# Nanobody substitutions against a bacterial DUF5615 domain-containing protein

Target sequence, possibly a single domain of the protein: MKIWVDAQLPPTLASWLTETFGLEASALRDLGLRDAQDMEIFGAARAENVVIITKDSDFIDLVCRLGSPPQILWLTCGNVTNRNLRKLLMATLPNALEQLQQGEMIVEITNTP

Starting nanobody (VHH): EVQLLESGGGLVQPGGSLRLSCAASGFTFSRFFMSWVRQAPGKGPEWVSGINGRGRFAYYAASVKGRFTISRDNSKNTLYLQMNSLRAEDTAVYYCARLSRGYYGDGFAPRGQGTLVTVSS

Numbering runs sequentially along each chain, not by an antibody scheme. The target site combines a hydrophobic patch (Ile60, Cys64, Trp74, Ile106) with a loop spanning Gly103 to Met105. Binder Phe33 sits on the patch, CDR2 gathers around target Trp74, and CDR3 follows the loop. All structures and binding changes here are computational predictions, not experimental observations.

Each mutant is made from and compared with the current lead, initially the starting nanobody.

## N52D and R101A

With N52D in CDR2 and R101A in CDR3, predicted affinity falls sharply. In the lead, binder Asn52 hydrogen-bonds to target Glu108, and binder Arg101 pairs backbones with target Gly103. The mutant cannot be placed reliably. An aspartate might repel the glutamate, but either substitution could be responsible.

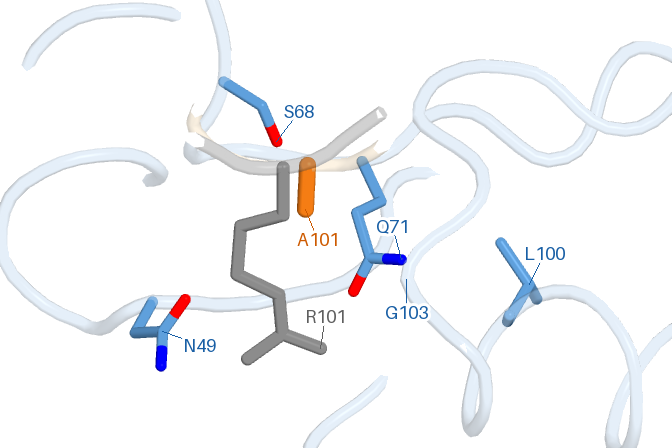
R101A near target Ser68, Gln71 and Gly103, with the old side chain gray, the new one orange and target residues blue. In every panel, a dashed line is a polar contact in that particular model; the text goes by what most predictions agree on, which may be fewer bonds.

## F33V and F57Y

Combining F33V in CDR1 with F57Y in CDR2 is predicted to be strongly deleterious. Binder Val33 still reaches target Trp74 and Ile106 but loses Ile60 and Cys64, while binder Tyr57 keeps its predecessor's contacts. Poorer coverage of the patch is a plausible cause, though this pair does not isolate it.

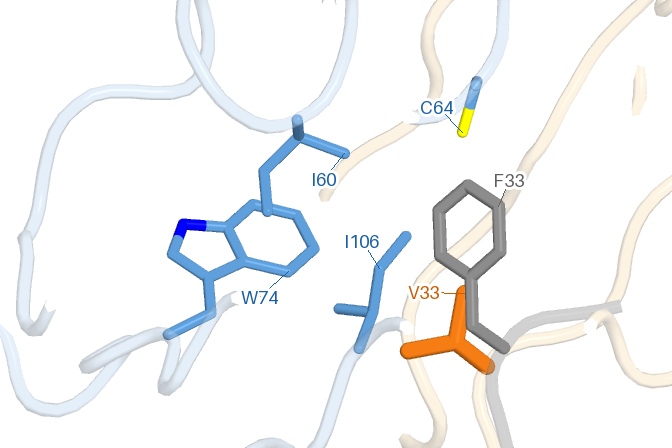
F33V with target Ile60, Cys64, Trp74 and Ile106.

## F57H

F57H is predicted to be neutral. The smaller ring stays against target Trp74 and gives up Thr76, suggesting that the threonine contact matters little. The current lead keeps Phe57.

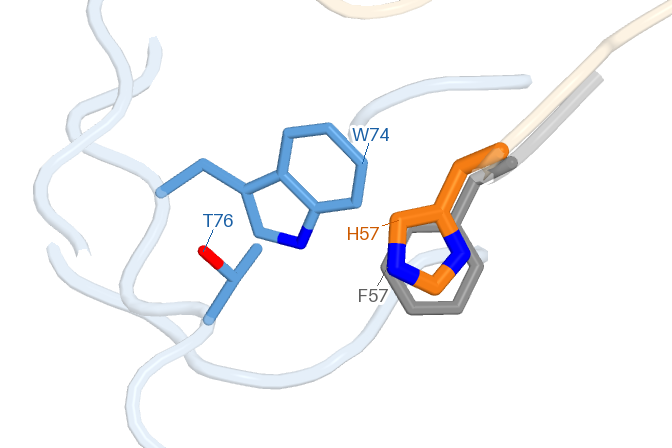
F57H beside target Trp74 and Thr76.

## F32Q and R101S

The mutant carrying F32Q in CDR1 and R101S is much less likely to bind, by the model. The original phenylalanine rests against target Glu104 and the arginine against target Gly103. No dependable complex emerges, so there are no new contacts to explain the loss.

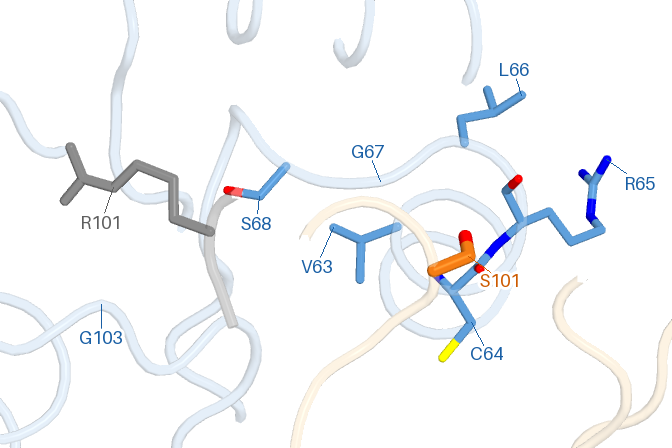
R101S overlaid on the earlier design's pose, with target Val63 to Ser68 and Gly103.

## F33L and R101A

Predicted affinity drops steeply with F33L and R101A. The pair removes both the aromatic ring on the target's hydrophobic patch and the long side chain beside target Gly103. The mutant's placement is uncertain, and the two effects cannot be separated.

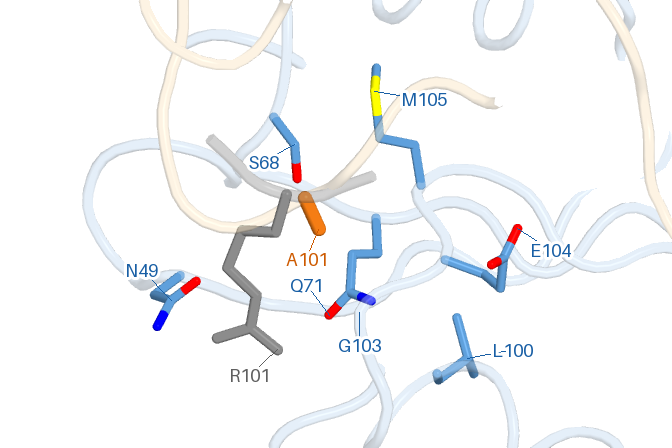
R101A with target Ser68, Gln71 and Gly103 to Met105.

## S100V

S100V in CDR3 is predicted to be beneficial. Serine only grazes target Gly103 and Met105, whereas valine settles against Gly103 and Glu104. Its branched side chain probably fits the loop more snugly, outweighing the packing that binder Tyr104 loses with target Cys64 and Leu66. This mutant becomes the current lead.

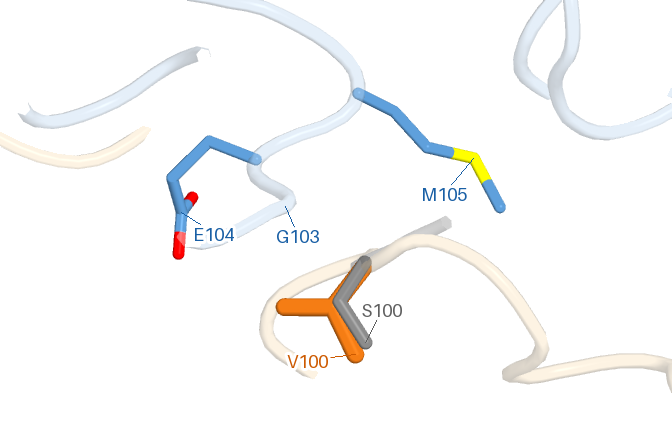
S100V beside target Gly103, Glu104 and Met105.

## R31L and F33W

With R31L and F33W, both in CDR1, predicted affinity falls. Binder position 31 stays at the fringe of the interface. Binder Trp33 retains target Ile60, Cys64 and Ile106 but loses Trp74, so the larger ring may fit less well, although a cost from R31L is not excluded.

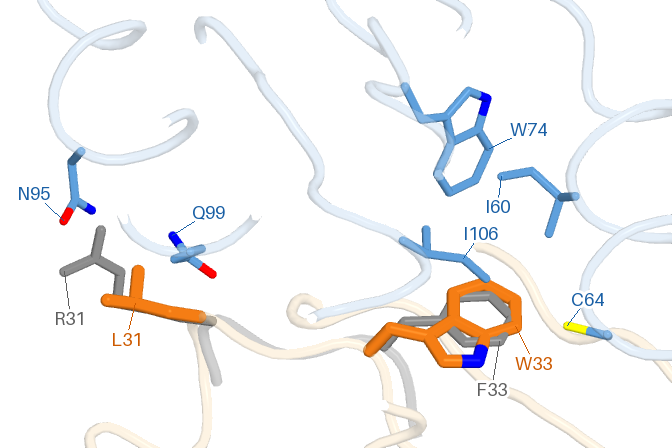
F33W and R31L with target Ile60, Cys64, Trp74, Asn95, Gln99 and Ile106.

## R31N and F57Y

Predicted affinity rises with R31N and F57Y, and both enter the current lead. Binder Asn31 only skims target Gln99, much as arginine does, and binder Tyr57 keeps the ring contacts with target Trp74 and Thr76. Elsewhere, binder Arg54 comes to rest on target Pro113. These small changes do not reveal which substitution helps.

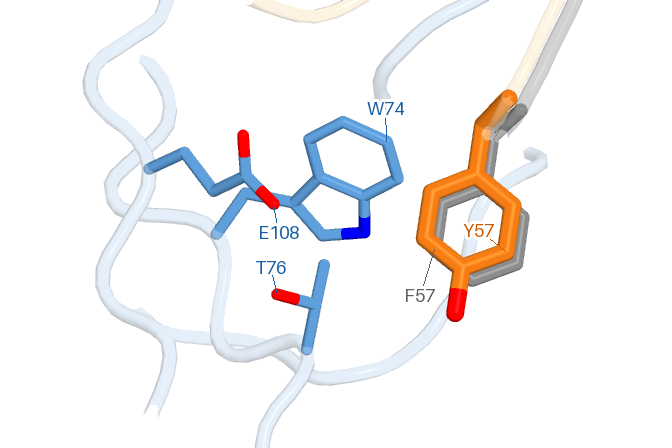
F57Y near target Trp74, Thr76 and Glu108.

## N31H and N52H

N31H with N52H makes binding far less likely, by the model, and the complex can no longer be modelled with confidence. In the lead, Asn31 is peripheral, while Asn52 nestles against target Trp74 and hydrogen-bonds to target Glu108. A bulkier ring at position 52 is therefore the likelier, though unproven, cause.

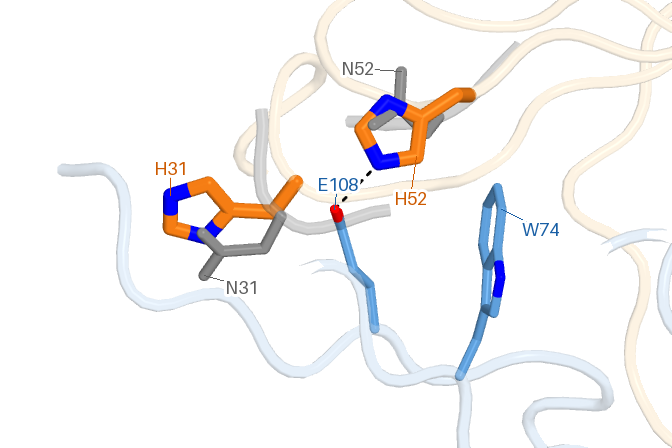
N52H and N31H with target Trp74 and Glu108.

## L99Q and R101K

The CDR3 pair L99Q and R101K is predicted to be highly deleterious. Binder Leu99 lies against target Cys64 and Met105 and pairs backbones with the latter, while binder Arg101 hydrogen-bonds to target Gln71 and Gly103. Their replacements make only glancing contact. CDR3 seems to loosen from the loop, even though lysine preserves the positive charge.

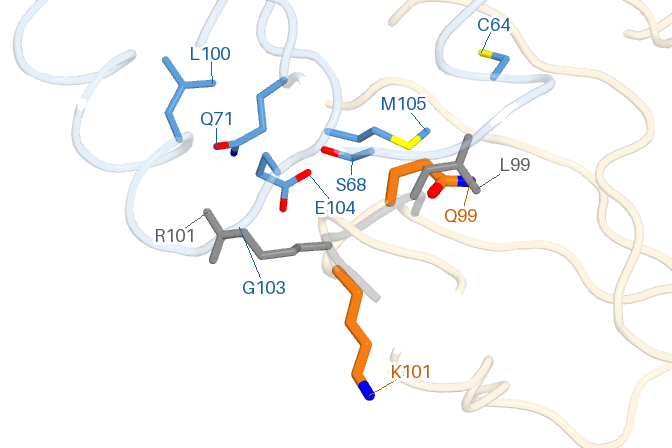
R101K and L99Q with target Cys64, Gln71 and Gly103 to Met105.

## Y103P

Y103P in CDR3 lowers predicted affinity. The tyrosine merely brushes target Met105, and proline has no lasting contact. However, neighbouring binder Tyr104 loses its hold on target Cys64 and Gly67, and framework Trp47 leaves target Arg65. Proline's restricted backbone may act indirectly by reshaping CDR3.

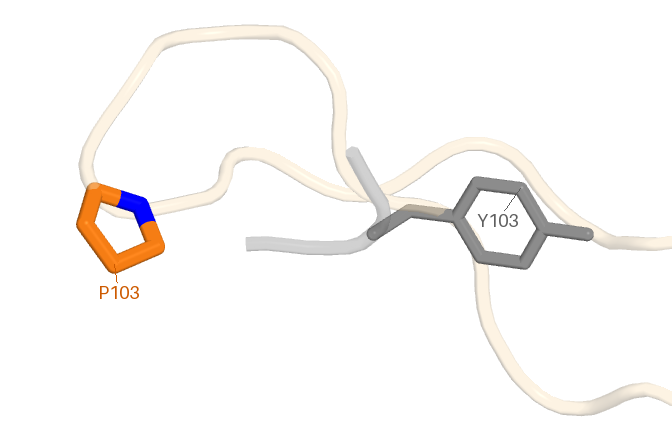
Y103P with the old binder overlaid on the new pose and no target residue near enough to draw.

## R101G

R101G alone causes a large fall in predicted affinity. Glycine keeps the backbone bond to target Gly103 and adds one to Ser68, but loses arginine's packing against Gly103 and its bond to target Gln71. Backbone bonds appear insufficient here. The side chain may also steady CDR3, which glycine would make more flexible.

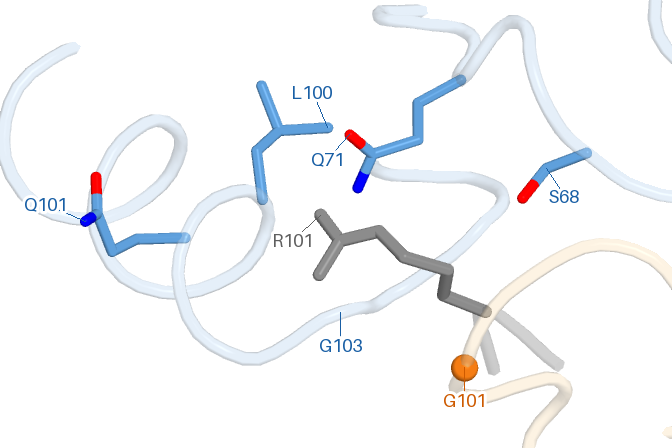
R101G among target Ser68, Gln71, Leu100, Gln101 and Gly103.

## F32Y and Y59H

The mutant with F32Y in CDR1 and Y59H in CDR2 is more likely to bind, by the model, and becomes the current lead. Binder Tyr32 stays against target Glu104. Binder His59 keeps target Ser57 and Ile60, leaves Trp74 and gains a hydrogen bond to Asp61. A compact polar ring may suit this acidic edge, but neither substitution is tested alone.

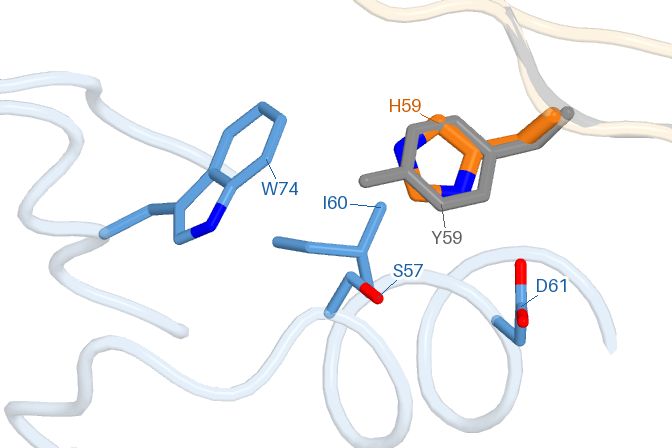
Y59H with target Ser57, Ile60, Asp61 and Trp74.

## V100W

Predicted affinity falls sharply with V100W. Valine sits closely against target Gly103, whereas tryptophan only skirts the loop. Binder His59 also loses target Ser57, and binder Tyr104 loses target Met105. The indole is probably too large to seat here.

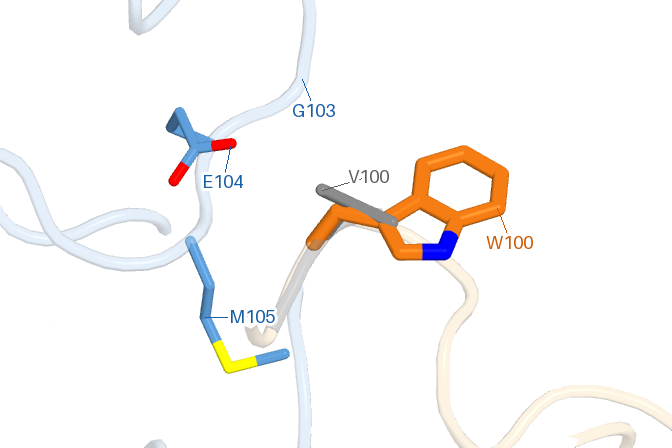
V100W beside target Gly103, Glu104 and Met105.

## F33V

On its own, F33V is predicted to be strongly deleterious. Contact with target Ile60 and Cys64 again disappears, and a new backbone bond from binder Gly53 to target Glu108 does not compensate. Valine appears too short to span the patch, which could also account for the earlier result with F57Y.

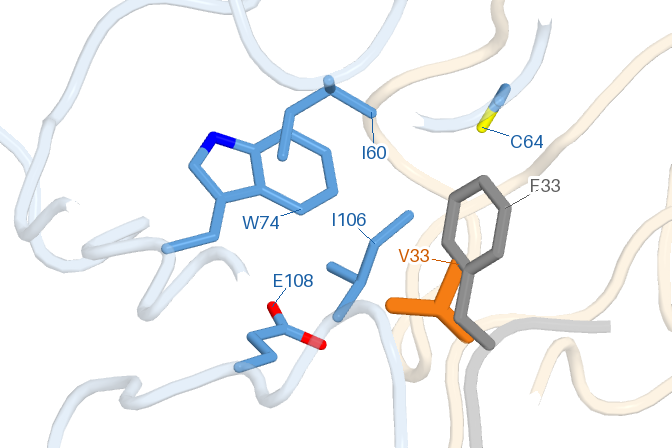
F33V with target Ile60, Cys64, Trp74, Ile106 and Glu108.

## F33Y and N52R

Together, F33Y and N52R leave the nanobody much less likely to bind, by the model, with no trustworthy bound structure. Tyrosine would bring a hydroxyl into the hydrophobic patch, and arginine could crowd the space by target Trp74 and Glu108 despite its complementary charge. Both explanations are tentative.

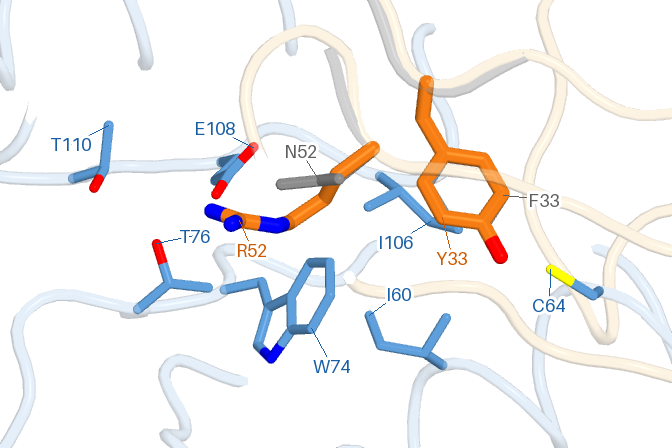
N52R and F33Y overlaid on the earlier design's pose, with target Ile60, Cys64, Trp74, Ile106 and Glu108.

## Y32G and Y104F

Y32G in CDR1 with Y104F in CDR3 greatly reduces predicted affinity. Binder Gly32 loses the contact with target Glu104. Binder Phe104, lacking the hydroxyl, no longer hydrogen-bonds to the backbone of target Cys64 or lies against target Gly67 and Met105. Either loss, or both, could matter.

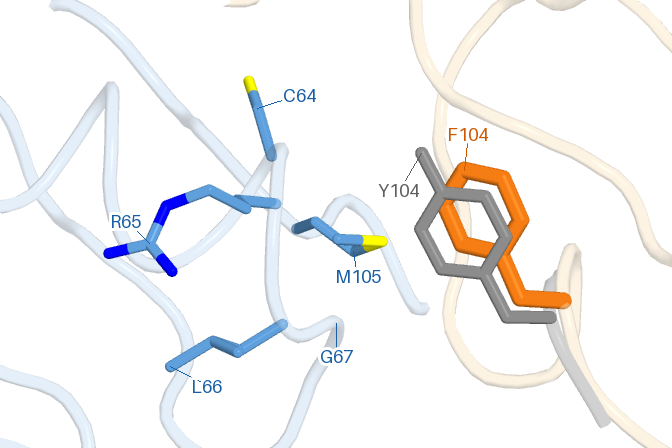
Y104F near target Cys64 to Gly67 and Met105.

## The final design

The best design in the series carries R31N, F32Y, F57Y, Y59H and S100V. Its predicted affinity is far above that of the start, and its interface is modelled with confidence.

Final sequence: EVQLLESGGGLVQPGGSLRLSCAASGFTFSNYFMSWVRQAPGKGPEWVSGINGRGRYAHYAASVKGRFTISRDNSKNTLYLQMNSLRAEDTAVYYCARLVRGYYGDGFAPRGQGTLVTVSS

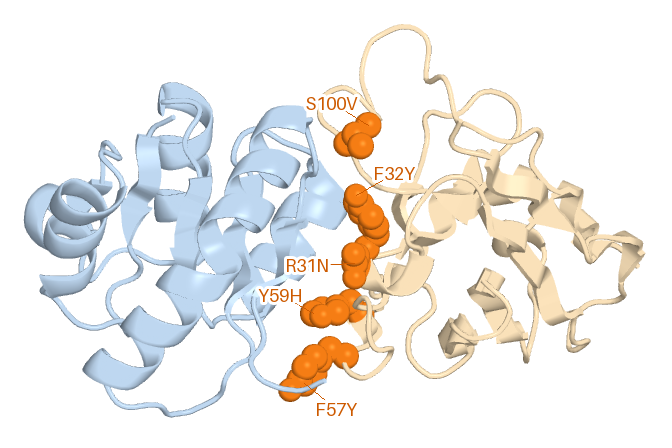
The whole final complex, with the target pale blue, the binder pale orange and side chains that differ from the start as orange spheres.

## What this target wants from a binder

On the hydrophobic patch, the predictions favor phenylalanine at binder position 33, spanning target Ile60, Cys64, Trp74 and Ile106. Valine covers too little. Leucine, tyrosine and tryptophan also fare poorly, though only tested alongside other substitutions.

Around the patch, they favor compact hydrogen-bonding partners for the acidic residues: binder Asn52 for target Glu108 and binder His59 for target Asp61. Target Glu104 takes a salt bridge from binder Arg98 and an aromatic ring at binder position 32. Binder position 57 accepts several kinds of ring against target Trp74.

In CDR3, the predictions favor binder Leu99 and Arg101 pairing backbones with the target loop, a small branched Val100 between them, and binder Tyr104 reaching the backbone of target Cys64. The changes to avoid are great bulk at 100, loss of the arginine at 101 and proline at 103. Paired substitutions also argue, less firmly, against charge or bulk at 52, a polar residue at 99, and removal of the ring at 32 or the hydroxyl at 104.